Q: The target is a nucleotidyltransferase family protein from Brevundimonas.

Target sequence: MAATLTRPLLRDQALTRLRDLESRLRQMGIVSLFLFGSTARDEAGPDSDVDLFGDLDPERHFGFAYFGLSGEIGDLIGQKVDFMSRESLHPMLKDRIIASGVRVF

Starting nanobody: QVQLQESGGGLVQAGGSLRLSCAASGNIFSLSAMGWYRQAPGKEREFVAAINSRGRTNYADSVKGRFTISRDNAKNTVYLQMNSLKPEDTAVYYCASEYEGYWGQGTQVTVSS

A: The structures and binding effects here are computed estimates that only experiments could confirm.

Q: True or false: p.Gly35Gln, in CDR1 with residues numbered sequentially, would boost the binder's affinity.

A: False; predicted affinity goes down. Glutamine adds a polar side chain where there was none, but neither version settles reliably on the target, so contacts cannot explain the drop. The starting design remains the baseline.

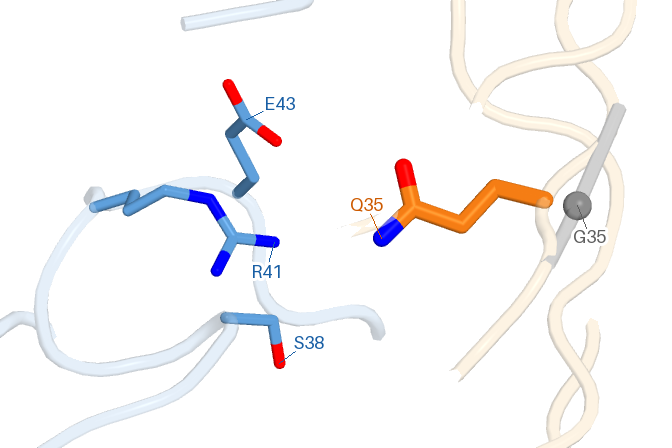
p.Gly35Gln near target Ser38, Arg41 and Glu43, with the old binder overlaid on the new pose (old side chain gray, new orange, target blue). Only one of the repeated predictions is pictured each time, with dashes for its possible hydrogen bonds; some don't hold up in repeat predictions, and the text doesn't count them.

Q: Is p.Ser97Val, in CDR3, worth pursuing for binding?

A: No, it is predicted to bind worse. Valine replaces a small polar side chain with a branched, hydrophobic one. Again there is no dependable binding position to interpret, and Ser97 stays.

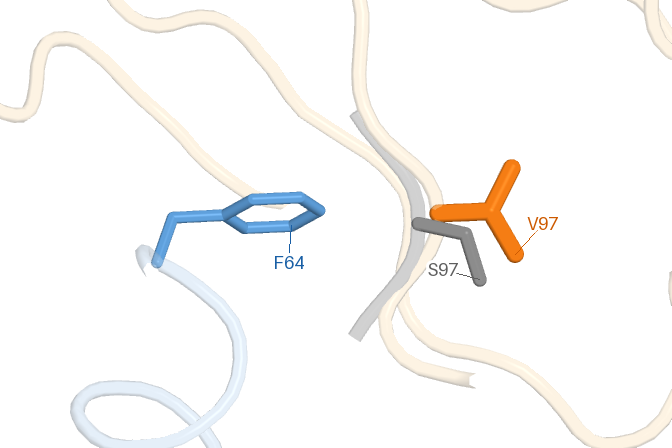
p.Ser97Val near target Phe64, with the old binder overlaid on the new pose.

Q: True or false: p.Ala50Val in CDR2, with p.Glu98Met in CDR3, makes a weaker binder.

A: True, modelled binding weakens. The pair adds hydrophobic bulk and removes a negative charge, yet the binder's placement remains uncertain. Neither mutation can be singled out, and both are dropped.

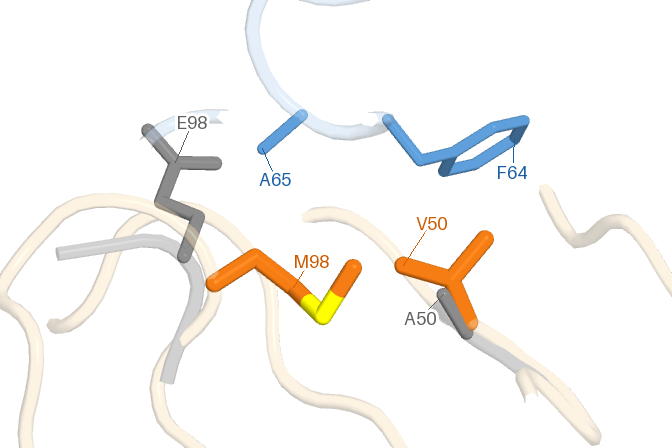
p.Ala50Val and p.Glu98Met near target Phe64 and Ala65, with the old binder overlaid on the new pose.

Q: True or false: p.Ile51Asn, in CDR2, would raise affinity.

A: True, computed affinity goes up, and this becomes the baseline. The binder now has a credible pose, with its Asn51 just brushing Phe67 on a target helix. So slight a contact hardly explains the gain; the polar side chain may instead influence how CDR2 sits.

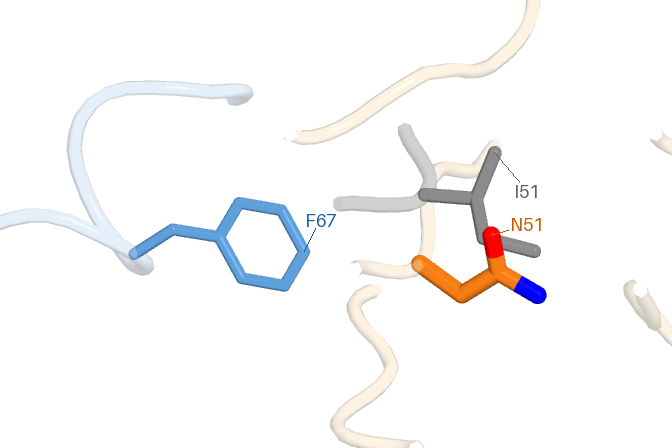
p.Ile51Asn beside target Phe67.

Q: Is the CDR3 pair p.Ser97Ile and p.Glu98Ile worth pursuing?

A: No, it is expected to bind worse. In the baseline, binder Ser97 grazes target Phe64 and binder Glu98 rests against it. Isoleucines might seem good partners for an aromatic ring, but the pose becomes unreliable, perhaps because two bulky, branched residues reshape this short loop. Neither is kept.

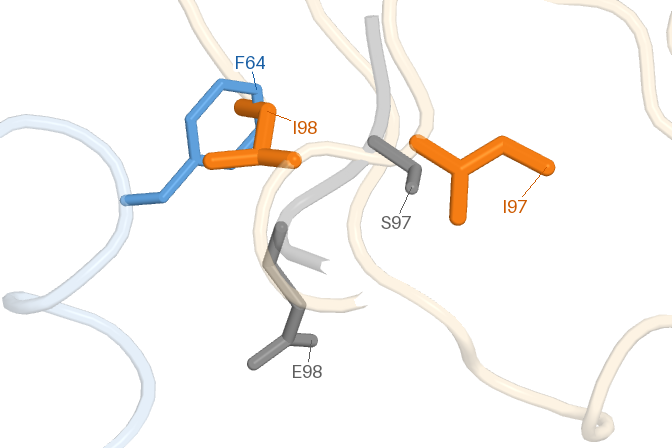
p.Ser97Ile and p.Glu98Ile near target Phe64, overlaid on the earlier pose.

Q: True or false: p.Gly35Ile together with p.Asn51Ala weakens binding.

A: True, predicted binding is far weaker. Binder Gly35 and Asn51 lightly touch target Phe64 and Phe67, respectively, and the variant has no clear placement. Isoleucine may crowd the space glycine leaves, or losing asparagine may unsettle CDR2. The baseline stands.

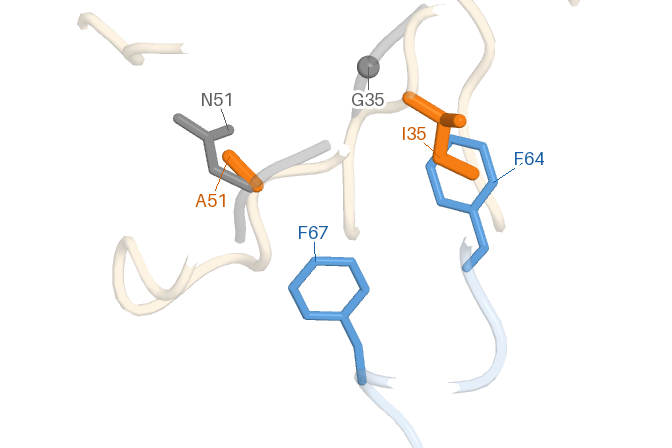
p.Gly35Ile and p.Asn51Ala near target Phe64 and Phe67, overlaid on the earlier pose.

Q: True or false: p.Asn51Ile with p.Asn58Asp, both in CDR2, would boost affinity.

A: False; modelled affinity falls sharply. Binder Asn58 hydrogen-bonds to the backbone of target Gly63 and lies against target Tyr66 and Phe67. The variant loses its defined pose. Aspartate puts a charge beside those rings, which may be costly, but position 51 also reverts, so the cause is unresolved. Both asparagines stay.

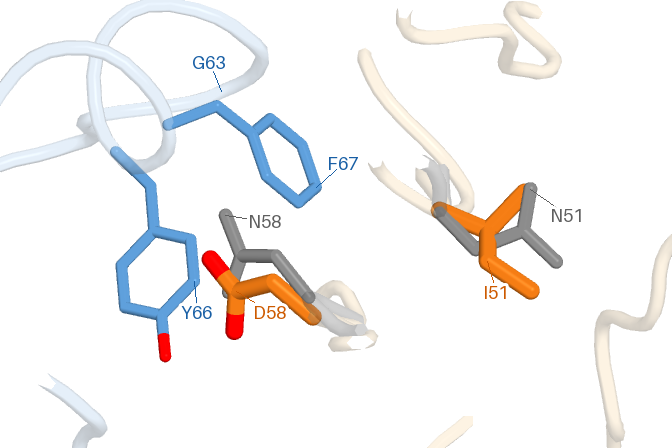
p.Asn51Ile and p.Asn58Asp near target Gly63, Tyr66 and Phe67, overlaid on the earlier pose.

Q: Is p.Arg54Leu, also in CDR2, worth pursuing?

A: No, it is predicted to bind much worse. Binder Arg54 has no persistent target contact in this baseline, yet with leucine the pose is no longer trustworthy. Direct contacts don't account for that, though longer-range attraction to the target's acidic residues may matter. Arginine is retained.

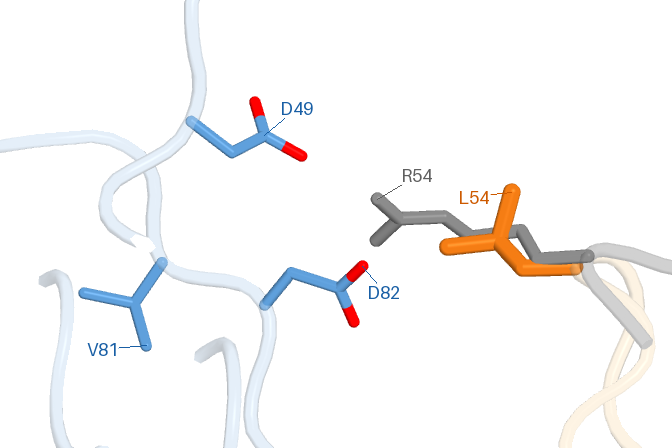
p.Arg54Leu near target Asp49, Val81 and Asp82, overlaid on the earlier pose.

Q: True or false: p.Thr57Trp in CDR2, with p.Ser97Thr in CDR3, makes a weaker binder.

A: False, computed binding strengthens, and both join the baseline. Binder Thr57 only skims target Tyr66, Phe67 and Ser88, whereas tryptophan lays its broad ring against the target's helical Glu87 and Ser88. Binder Thr97 grazes target Phe64 just as serine does. The new packing is a plausible cause, but this step does not isolate it.

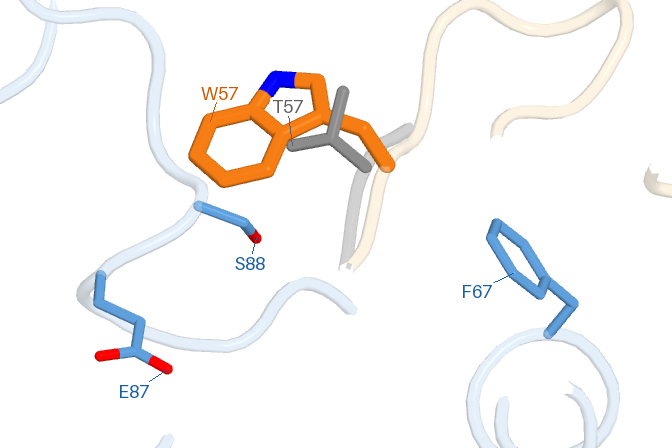
p.Thr57Trp with target Phe67, Glu87 and Ser88.

Q: True or false: p.Arg56Tyr, in CDR2, would improve affinity.

A: False; predicted affinity drops. Binder Arg56 presses against target Phe67 and Met84 and forms a salt bridge with Asp82 on a target strand. Tyrosine touches all three, but offers Asp82 only a neutral hydrogen bond. It may not make up for the lost charge pairing, or its rigid ring may fit less well. The baseline is unchanged.

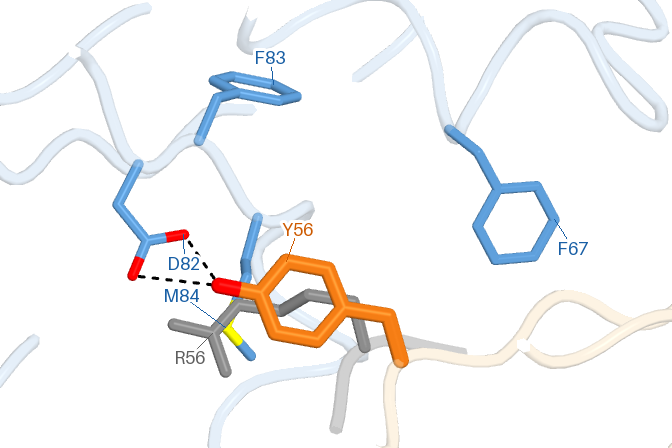
p.Arg56Tyr with target Phe67, Asp82, Phe83 and Met84.

Q: Is the combination of p.Ala33Gly and p.Gly35Ser in CDR1 with p.Asn51Asp worth pursuing?

A: No, it is expected to bind far worse. Binder Ala33 nestles against target Phe64 and Phe67, while binder Gly35 and Asn51 make glancing contacts with those rings. The variant has no convincing pose. Removing a methyl group, adding a hydroxyl or introducing a charge could each disturb this hydrophobic patch. All three are discarded.

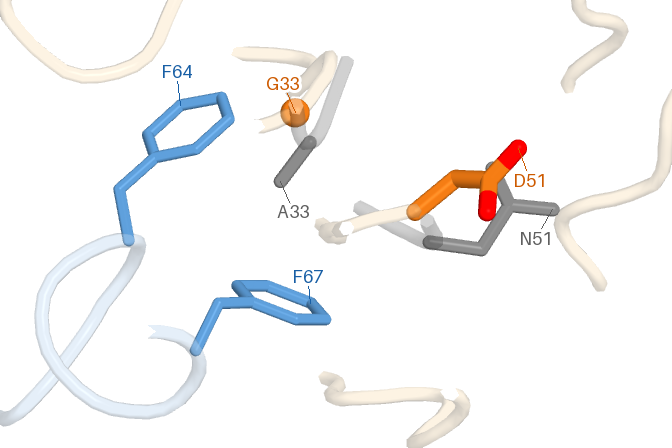
p.Ala33Gly and p.Asn51Asp near target Phe64 and Phe67, overlaid on the earlier pose.

Q: True or false: p.Arg56Tyr paired with p.Glu98Thr weakens binding.

A: True, it is weaker in the prediction. Binder Tyr56 again trades the salt bridge for a hydrogen bond to target Asp82. It still meets target Met84 but no longer packs against Phe67. Binder Thr98 leans on target Phe64 as glutamate does, without rescuing the tyrosine variant. Neither is carried forward.

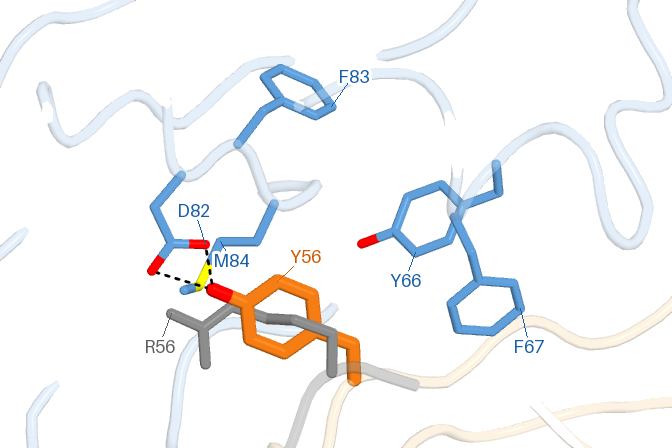
p.Arg56Tyr with target Tyr66, Phe67, Asp82, Phe83 and Met84.

Q: True or false: p.Asn51Ile alone would boost affinity.

A: False; computed affinity goes down. The pose survives this time, and either side chain only brushes target Phe67, so contacts offer no explanation. Asparagine has now outperformed isoleucine in two backgrounds, possibly through loop shape, and it stays.

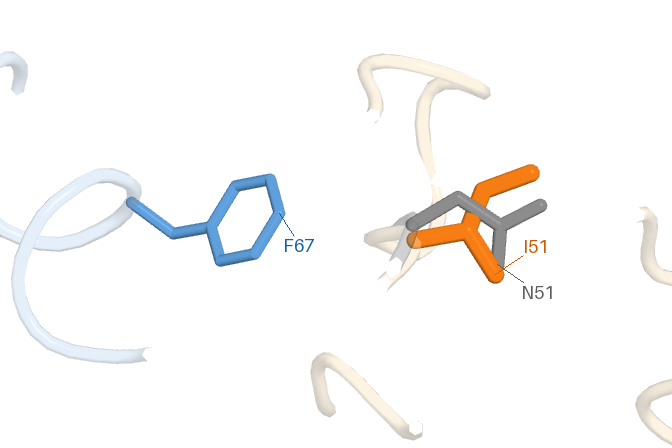
p.Asn51Ile beside target Phe67.

Q: Is p.Arg56Asp worth pursuing?

A: Yes, it is predicted to bind better and becomes the baseline. Reversing the charge gives up the salt bridge to target Asp82 and the packing against target Phe67. Binder Asp56 instead hydrogen-bonds to target Tyr66 and Ser88, and packs against Tyr66 and Met84. The salt bridge is evidently dispensable if something suitable replaces it: a short carboxylate seems to find polar partners that neither arginine nor tyrosine uses.

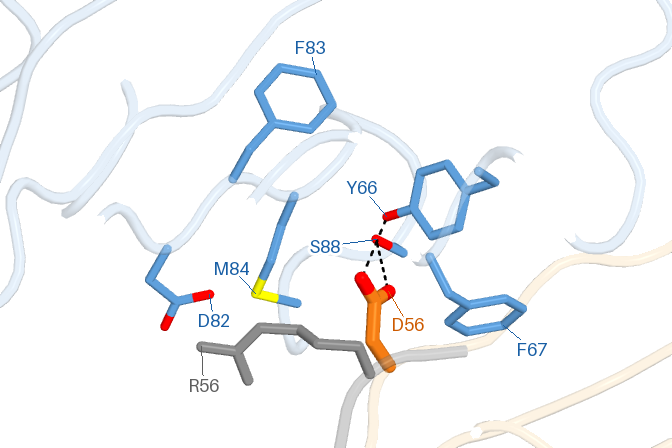
p.Arg56Asp with target Tyr66, Phe67, Asp82, Phe83, Met84 and Ser88.

Q: True or false: p.Ser30Arg and p.Leu31Ile in CDR1, with p.Asn58Ile, make a weaker binder.

A: False, modelled binding gets stronger, and all three enter the baseline. Binder positions 30 and 31 make no lasting target contact before or after. Binder Ile58 gives up the hydrogen bond to target Gly63 but keeps the packing on target Tyr66 and Phe67, rings that plausibly suit a hydrophobic partner. Meanwhile, binder Asp56 gains packing against Phe67, and binder Glu98 eases away from target Phe64. No single mutation can take the credit.

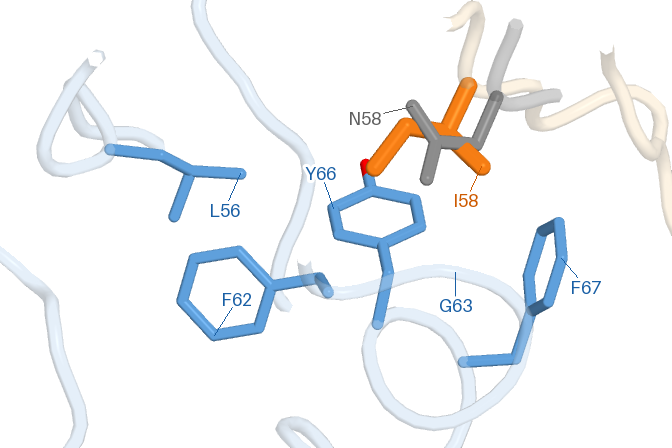
p.Asn58Ile with target Leu56, Phe62, Gly63, Tyr66 and Phe67.

Q: True or false: p.Glu98His would raise affinity.

A: False; predicted affinity falls steeply, so glutamate stays. Binder Glu98 only grazes target Phe64, while histidine sits firmly against it. The contacts don't explain the loss, and they show that closer packing need not mean a better design.

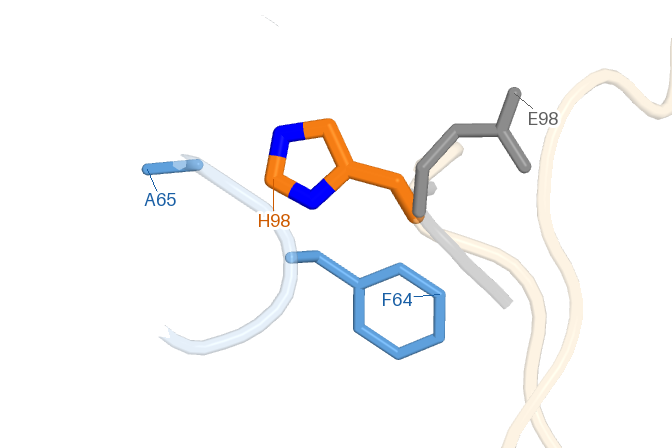
p.Glu98His with target Phe64 and Ala65.

Q: Which design comes out best overall?

A: The one carrying p.Ser30Arg, p.Leu31Ile, p.Ile51Asn, p.Arg56Asp, p.Thr57Trp, p.Asn58Ile and p.Ser97Thr. It is predicted to bind far better than the start, with moderate confidence in its interface.

Final sequence: QVQLQESGGGLVQAGGSLRLSCAASGNIFRISAMGWYRQAPGKEREFVAANNSRGDWIYADSVKGRFTISRDNAKNTVYLQMNSLKPEDTAVYYCATEYEGYWGQGTQVTVSS

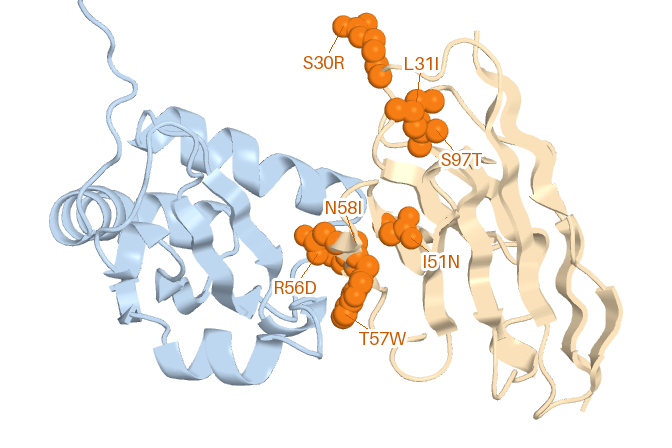
The whole final complex, target pale blue and binder pale orange, with side chains that differ from the start as orange spheres.

Q: What does this target want from a binder?

A: The predictions favor close cover for the target's helical Phe64, Tyr66 and Phe67. Small binder residues Ala33, Ala50 and Ala96 join framework Tyr37 and Phe47 around Phe64. Binder Ala33, Ala50, Asn52 and Ile58 meet Phe67, and Ile58 also covers Tyr66.

Around that core, they favor a short hydrogen-bond acceptor, binder Asp56, for target Tyr66 and Ser88, and a broad ring, binder Trp57, against target Glu87 and Ser88. Positive charges complete the final model: binder Arg54 forms salt bridges with target Asp49 and Asp82, and framework Lys64 with target Glu87. Binder Asn51 is preferred despite its minimal contact.

On the binder, the predictions argue against leucine at 54, isoleucine at 51, tyrosine at 56 and histidine at 98. Every variant that replaces Gly35 or Glu98, or puts valine or isoleucine at 97, also fares worse, although many carry other mutations and some are compared without a reliable pose.